# Substitutions in a nanobody against a Heimdallarchaeum MoaD/ThiS protein

The target was a MoaD/ThiS family protein from Heimdallarchaeum, possibly just one domain of it. The site discussed here combines a helical surface with the neighbouring loops.

Target sequence: MRVIFRLFGQLRSTLGNKAEVEIELEDKEITVLEAIEFLTKTYPELDGLLFTNKKLHSFYNIMINSKTIHHEELSTYLVTEDKTEISILPFVAGG

Starting nanobody: QVQLQESGGGLVQPGGSLRLSCAASGTIIDDGLFGWYRQAPGKERELVASIFFSGVTNYAESVEGRFTISRDNVKNTLYLQMNSLKPEDTAMYYCRDRFTGSWGQGTQVTVSS

Modelled complex:
């Protein structure tokens, strides 16, 4: 199964301004959180940006199909379709 | 070079318990993406339990509530505690580094009266 990450802000610039990155795994389903952890193993330079003390930083909004996936759901929300796009957006509230 | 060595398999009666261990080198269990898989005769290899570096775990529905995946970062070892074993749990059990795709050699679990 392939998962496509759309990265924004510092995440994007850290990876040389790539708008999308793809990870490929042999499993047929994975949670959103597991997919993000796989991303940080593939691109270790993202680990310190995305995770603090092994927890996903609350600054990031996670979206699939224009829907926000709440942080408490990330560990149970399943991705089962090949080439699912996951957007990781920085929190954009003023300030 | 990732190397994975399973142990702790054996013959057990239905309702019994076993704990499998997977000693790792060339990778760090506490910082990685690991799982236990099993393969029964004539079946495809299936994921039984997984643990990722955040500590979040997942289980196959057939084992949820009976099996517990865990790790010990001091010993760099992955564990599978198997309780309330059933004959259908009979299989070769493998640990796997899910990031590199590396497999252990497997340990046999047989549940039989």

Numbering is sequential along each chain and follows no antibody scheme. Every verdict on binding came from a prediction of the interface, so structures and outcomes alike were computed rather than measured. Substitutions always refer to the binder, and each trial was compared with the baseline, the best design up to that point.

## 1. F52->Y and S54->T

With F52->Y and S54->T in place, predicted binding fell. These CDR2 substitutions added a hydroxyl and a methyl group, respectively. Neither the start nor the variant could be placed reliably on the target, so contacts could not explain the decline.

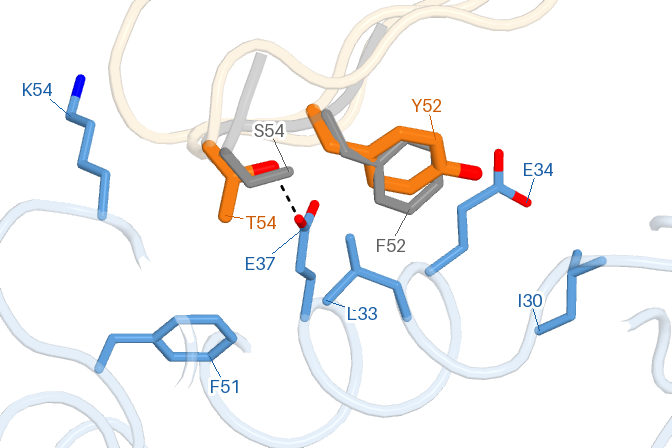
F52->Y and S54->T near target L33, E34 and E37, with old side chains gray, new ones orange and target residues blue. Here and below, any dashes link polar atoms that lie close in one sampled model; the description keeps to bonds found in a majority of the models.

## 2. L33->F and F34->M

The L33->F, F34->M variant underperformed the baseline in predicted binding. The pair effectively moved an aromatic ring one position along CDR1, but the binding mode remained uncertain, as did the cause.

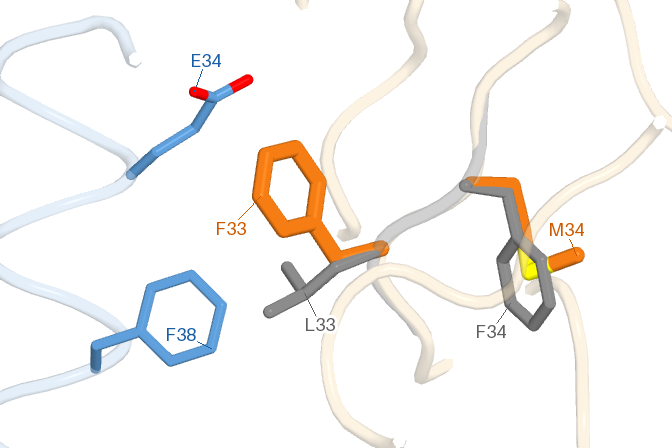
L33->F and F34->M near target E34 and F38, with the old binder laid onto the new pose.

## 3. F52->N, F53->K and F99->A

Given F52->N, F53->K and F99->A, modelled binding dropped. CDR2 traded its aromatic rings for polar groups, and CDR3 lost a large hydrophobic side chain. There was still no trustworthy interface to interpret.

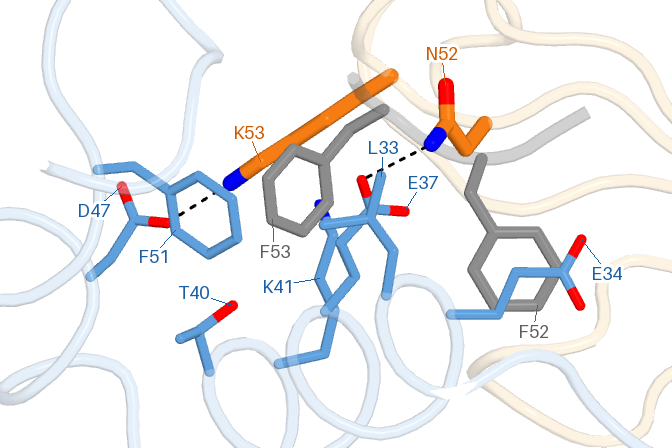
F53->K and F52->N near target E34, E37 and D47.

## 4. G32->K and F52->D

The G32->K, F52->D variant showed roughly unchanged predicted binding. A positive charge in CDR1 and a negative one in CDR2 left the placement unresolved, and the starting design remained the baseline.

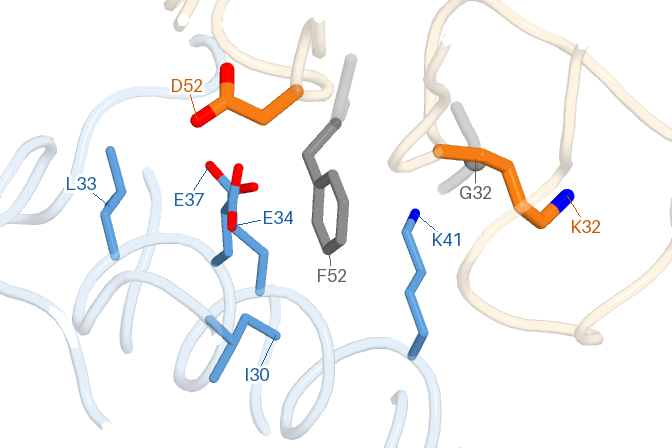
F52->D and G32->K near target E34, E37 and K41.

## 5. I29->V and F53->R

Once I29->V and F53->R were made, the predicted interaction was strengthened, and a credible pose emerged. In CDR2, R53 formed a salt bridge with target D47, rested against target E37 and made a backbone hydrogen bond to it. V29 in CDR1 had no consistent partner.

Arginine's long, positive side chain plausibly suited this acidic patch, although neither substitution was tested alone. Both were carried forward.

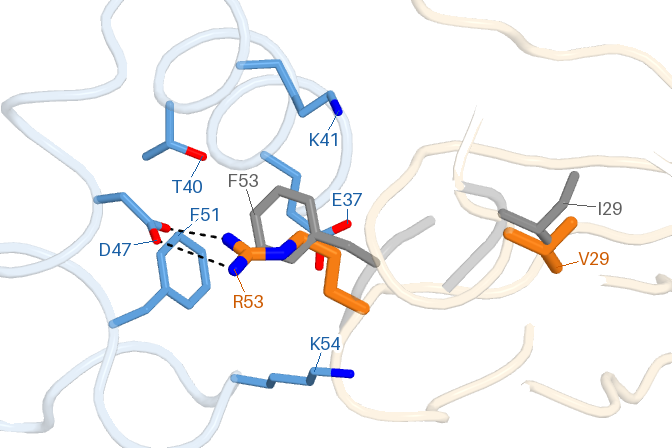
F53->R and I29->V near target E37, K41 and D47.

## 6. F52->T

With F52->T in place, predicted binding rose. The CDR2 phenylalanine had lain against target L33, E34, E37 and S75, whereas threonine touched E37 and hydrogen-bonded to it. Binder S54 also gained a hydrogen bond to E37 and binder V56 met target L33, although binder R53 lost its packing against E37.

A smaller, hydroxyl-bearing residue probably let the loop settle around that glutamate. This became the baseline.

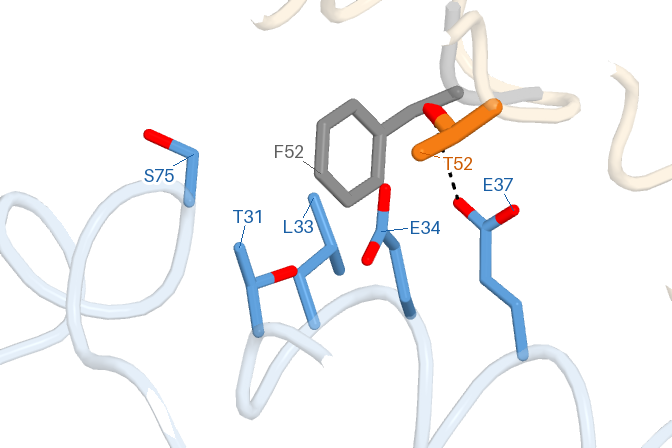
F52->T near target L33, E34, E37 and S75.

## 7. T52->H and R53->E

The T52->H, R53->E variant was predicted to underperform the baseline badly, and its placement became unreliable. T52 had hydrogen-bonded to target E37, and R53 had paired with target D47. Glutamate would likely repel those acids, while histidine may have crowded the loop.

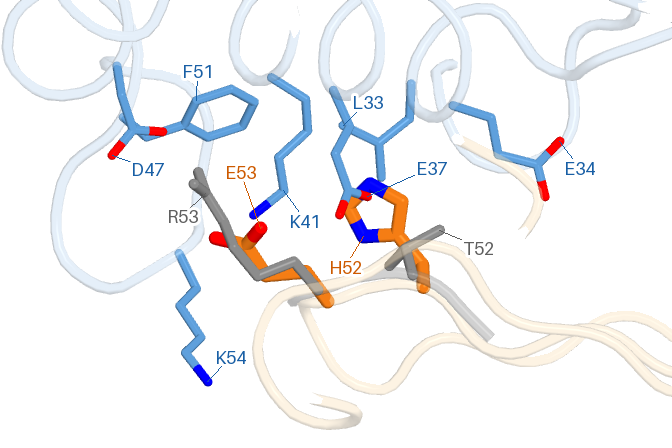
R53->E and T52->H near target E37 and D47.

## 8. T52->Y, V56->Y and T100->G

Given T52->Y, V56->Y and T100->G, modelled binding dropped sharply, leaving no dependable pose. T52 and V56 had fitted against target E37 and L33, respectively, while T100 in CDR3 had no regular contact. The tyrosines may have overfilled the CDR2 interface, though extra flexibility from glycine could also have contributed.

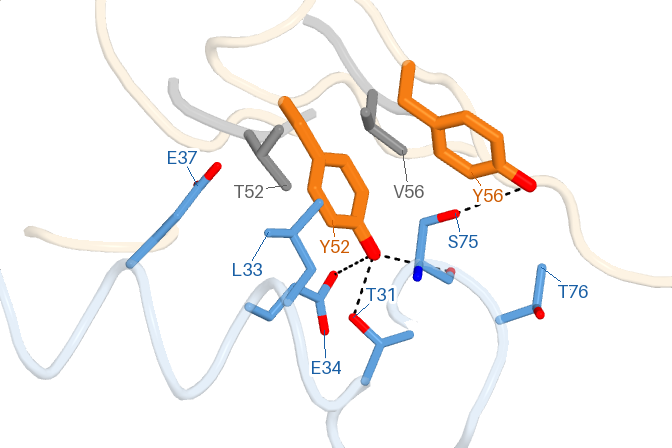
T52->Y and V56->Y near target L33, E37 and S75.

## 9. S54->N and R98->K

The S54->N, R98->K variant showed much poorer predicted binding and no clear orientation. S54 had hydrogen-bonded to target E37 and touched target K54, while R98 in CDR3 had bridged target D27 and E34.

Both substitutions look conservative, but asparagine is larger than serine, and lysine lacks arginine's broad guanidinium group. Geometry seemed to matter beyond polarity or charge.

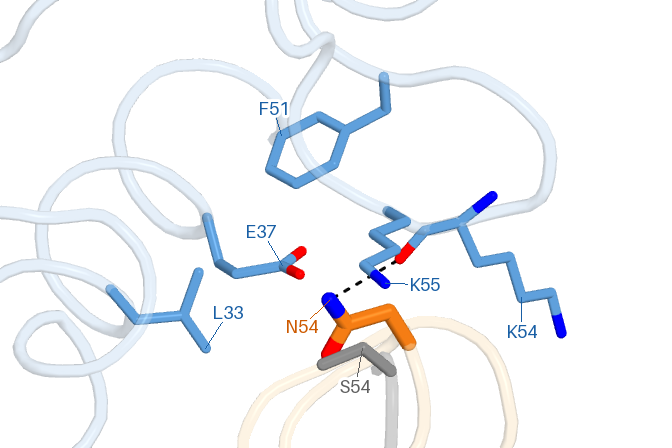
S54->N near target E37, F51 and K54.

## 10. L33->E, S50->T and F99->Y

Once L33->E, S50->T and F99->Y were made, the predicted interaction was severely undermined. Binder L33 had leaned on target E34 and E37, binder S50 had hydrogen-bonded to E34, and binder F99 had nestled against target F38, K41 and T42.

The new contacts could not be trusted. Placing an acid beside the target's glutamates was a plausible culprit, but the other changes could have disturbed close fits.

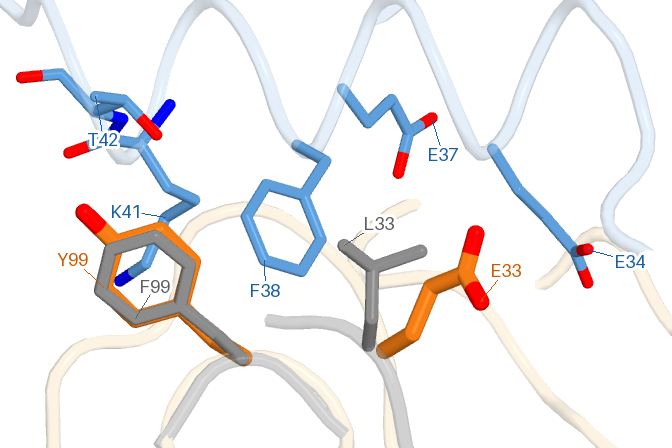
L33->E and F99->Y, overlaid on the earlier pose, near target E34, E37 and F38.

## 11. R96->Y and F99->R

With R96->Y and F99->R in place, predicted binding fell steeply and the pose became uncertain. Tyrosine could not replace the salt bridges from R96 to target E26 and D27. Arginine at 99 would bring positive charge toward target K41, where a ring had fitted. Either CDR3 change could have been costly.

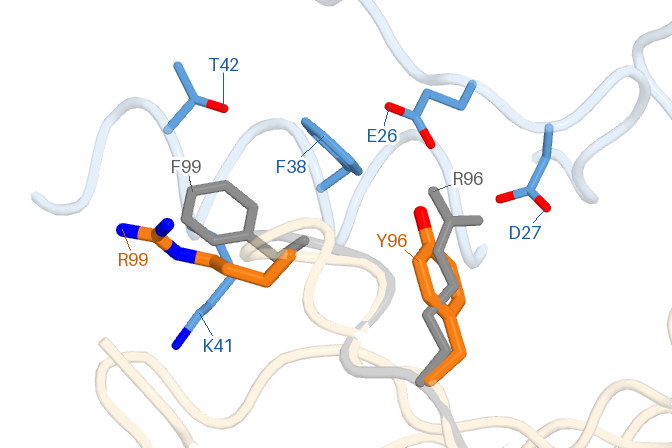
R96->Y and F99->R, overlaid on the earlier pose, near target E26, D27, F38 and K41.

## 12. D31->G, S50->N and S54->E

The D31->G, S50->N, S54->E variant fell far short of the baseline in predicted binding, with no convincing placement. D31 in CDR1 had made a backbone hydrogen bond to target K41, while S50 and S54 had bonded to target E34 and E37. Larger replacements for the serines may have fitted poorly, particularly a glutamate facing E37.

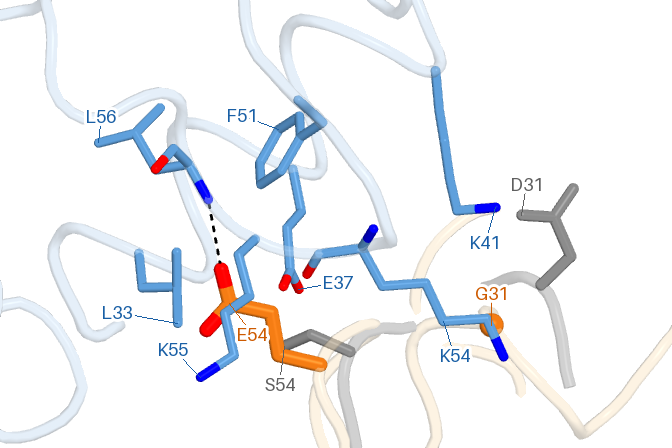
S54->E and D31->G near target E37, K41 and K54.

## 13. T52->R

Given T52->R alone, modelled binding dropped heavily. Threonine had touched and hydrogen-bonded to target E37, whereas the arginine variant could not be positioned reliably. A positive charge might seem ideal beside glutamate, but this spot apparently lacked room for so long a side chain.

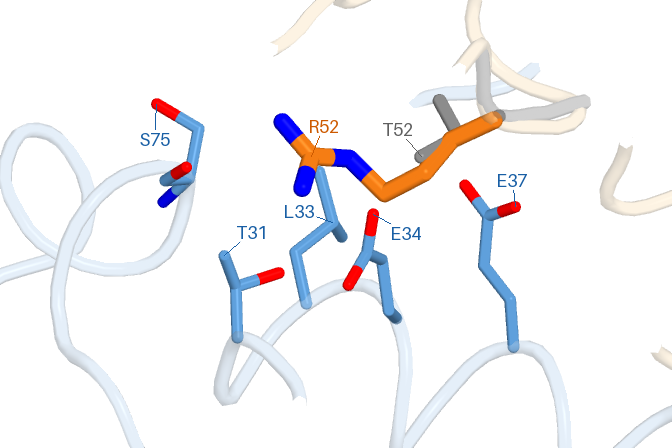
T52->R, overlaid on the earlier pose, near target E34 and E37.

## 14. G55->D and R96->K

The G55->D, R96->K variant showed better predicted binding. G55 in CDR2 had lacked a stable partner, but aspartate formed a salt bridge with target K54. In CDR3, lysine retained the salt bridges to target E26 and D27 and also lay against E26.

Adding a charge pair while preserving the existing ones probably helped, though the contributions were not separated. Both substitutions entered the baseline.

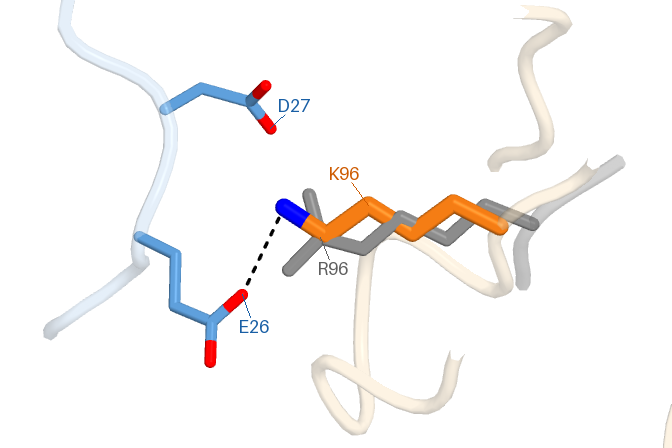
R96->K near target E26 and D27.

## 15. I28->D, L33->I and F34->M

Once I28->D, L33->I and F34->M were made in CDR1, the predicted interaction was strengthened. Leucine had touched target E34 and E37, while isoleucine reached target E37, F38 and K41. Binder positions 28 and 34 made no lasting contact before or after.

The shift toward hydrophobic F38 may have helped, but so might indirect effects of the other substitutions. All were kept, even though binder T52 lost its packing against E37 and binder R53 approached the like-charged K41.

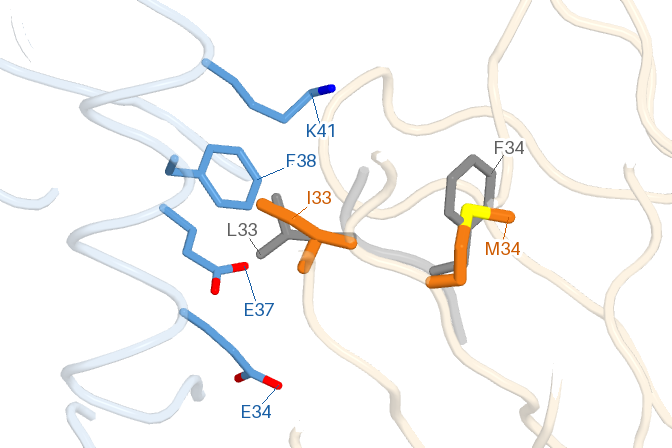
L33->I and F34->M near target E37, F38 and K41.

## 16. D55->S, N58->D and R98->F

With D55->S, N58->D and R98->F in place, predicted binding fell dramatically, and no reliable pose remained. The changes removed the charges that had paired D55 with target K54 and R98 with target D27 and E34. They also replaced the N58 amide, which had hydrogen-bonded to the backbone of target S75. Any of these losses could have mattered.

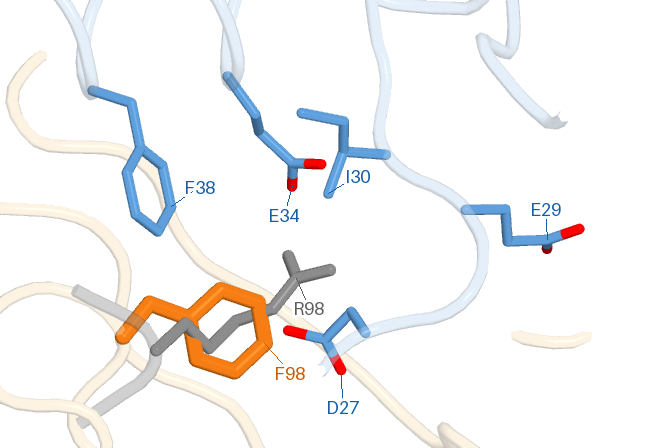
R98->F, overlaid on the earlier pose, near target D27 and E34.

## 17. S54->R and K96->R

The S54->R, K96->R variant greatly underperformed the baseline in predicted binding. Serine had hydrogen-bonded to target E37 and the backbone of target K54. Its replacement instead formed salt bridges with target E37 and D47 and pressed against target E37, F51 and K54. Binder position 96 kept its salt bridges.

Elsewhere, binder I33 lost contact with target K41, and binder R53 moved away from K41 and stopped packing against E37. The contacts did not clearly explain so large a decline, though the serine's hydrogen bonds may have been worth more than the new charge pairs.

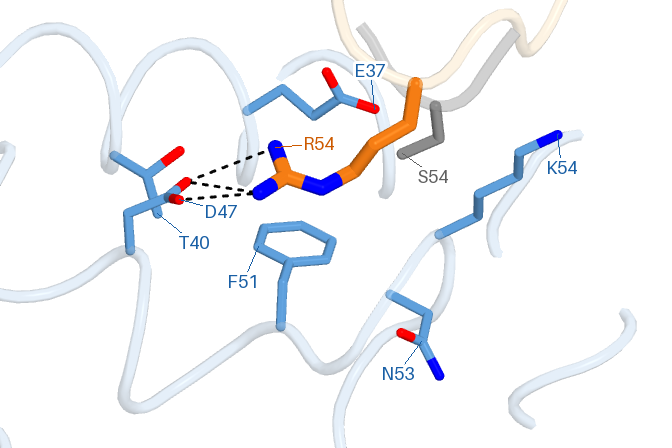
S54->R near target E37, D47, F51 and K54.

## 18. R98->Y

Given R98->Y, modelled binding dropped drastically and the orientation became doubtful. Neutral tyrosine could not reproduce arginine's salt bridges to target D27 and E34. Because this substitution came alone, it was good evidence that R98 anchored CDR3 in the model.

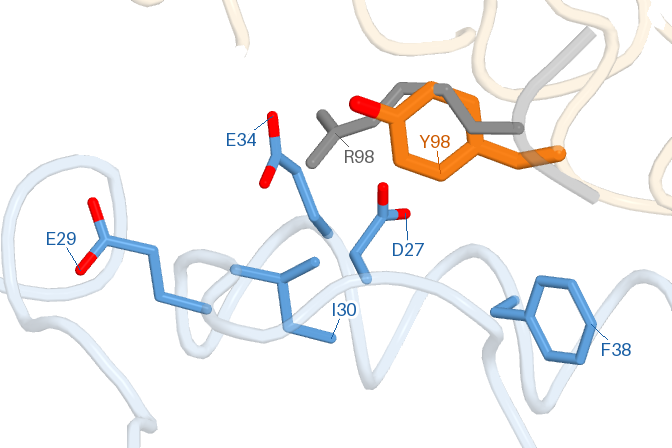
R98->Y near target D27, E34 and F38.

## 19. S54->I and R98->E

The S54->I, R98->E variant showed far poorer predicted binding, without a trustworthy pose. Isoleucine removed the hydroxyl that had bonded to target E37, and glutamate reversed the charge facing target D27 and E34. Lost hydrogen bonding and new repulsion were both plausible causes.

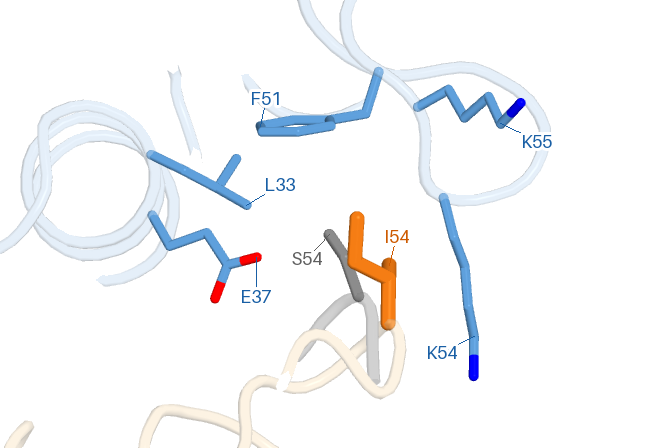
S54->I, overlaid on the earlier pose, near target E37, F51 and K54.

## The best design and what the target wants

The best design came from trial 15 and was predicted to bind far better than the start, with a confidently modelled interface. It carried I28->D, I29->V, L33->I, F34->M, F52->T, F53->R, G55->D and R96->K.

Final nanobody: QVQLQESGGGLVQPGGSLRLSCAASGTDVDDGIMGWYRQAPGKERELVASITRSDVTNYAESVEGRFTISRDNVKNTLYLQMNSLKPEDTAMYYCKDRFTGSWGQGTQVTVSS

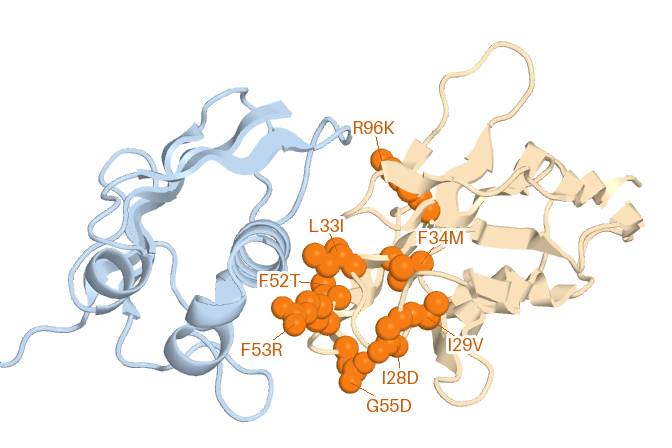
The final complex, with the target pale blue, the binder pale orange and side chains that differ from the start as orange spheres.

The predictions favored small hydroxyl-bearing residues against the target's helical glutamates, with binder S50 bonding to E34, and binder T52 and S54 to E37. Around these, they favored matched charges: R53 for target D47, K96 for target E26 and D27, R98 for target D27 and E34, and D31 and D55 for target K41 and K54, respectively.

Hydrophobic contact came from binder I33 and F99 around target F38 and K41, and from binder V56 on target L33. Binder N58 and framework Y37 and W103 added hydrogen bonds to target S75, D27 and E26, respectively.

The clearest things to avoid were arginine at binder position 52 and loss of the arginine at 98. Combined substitutions also argued against rings at 52, enlarging S54, replacing F99 and pointing acids at the target's acids. Overall, the predictions favored complementary charge where there was room for it, and compact hydrogen-bonding side chains where CDR2 lay close to the helix.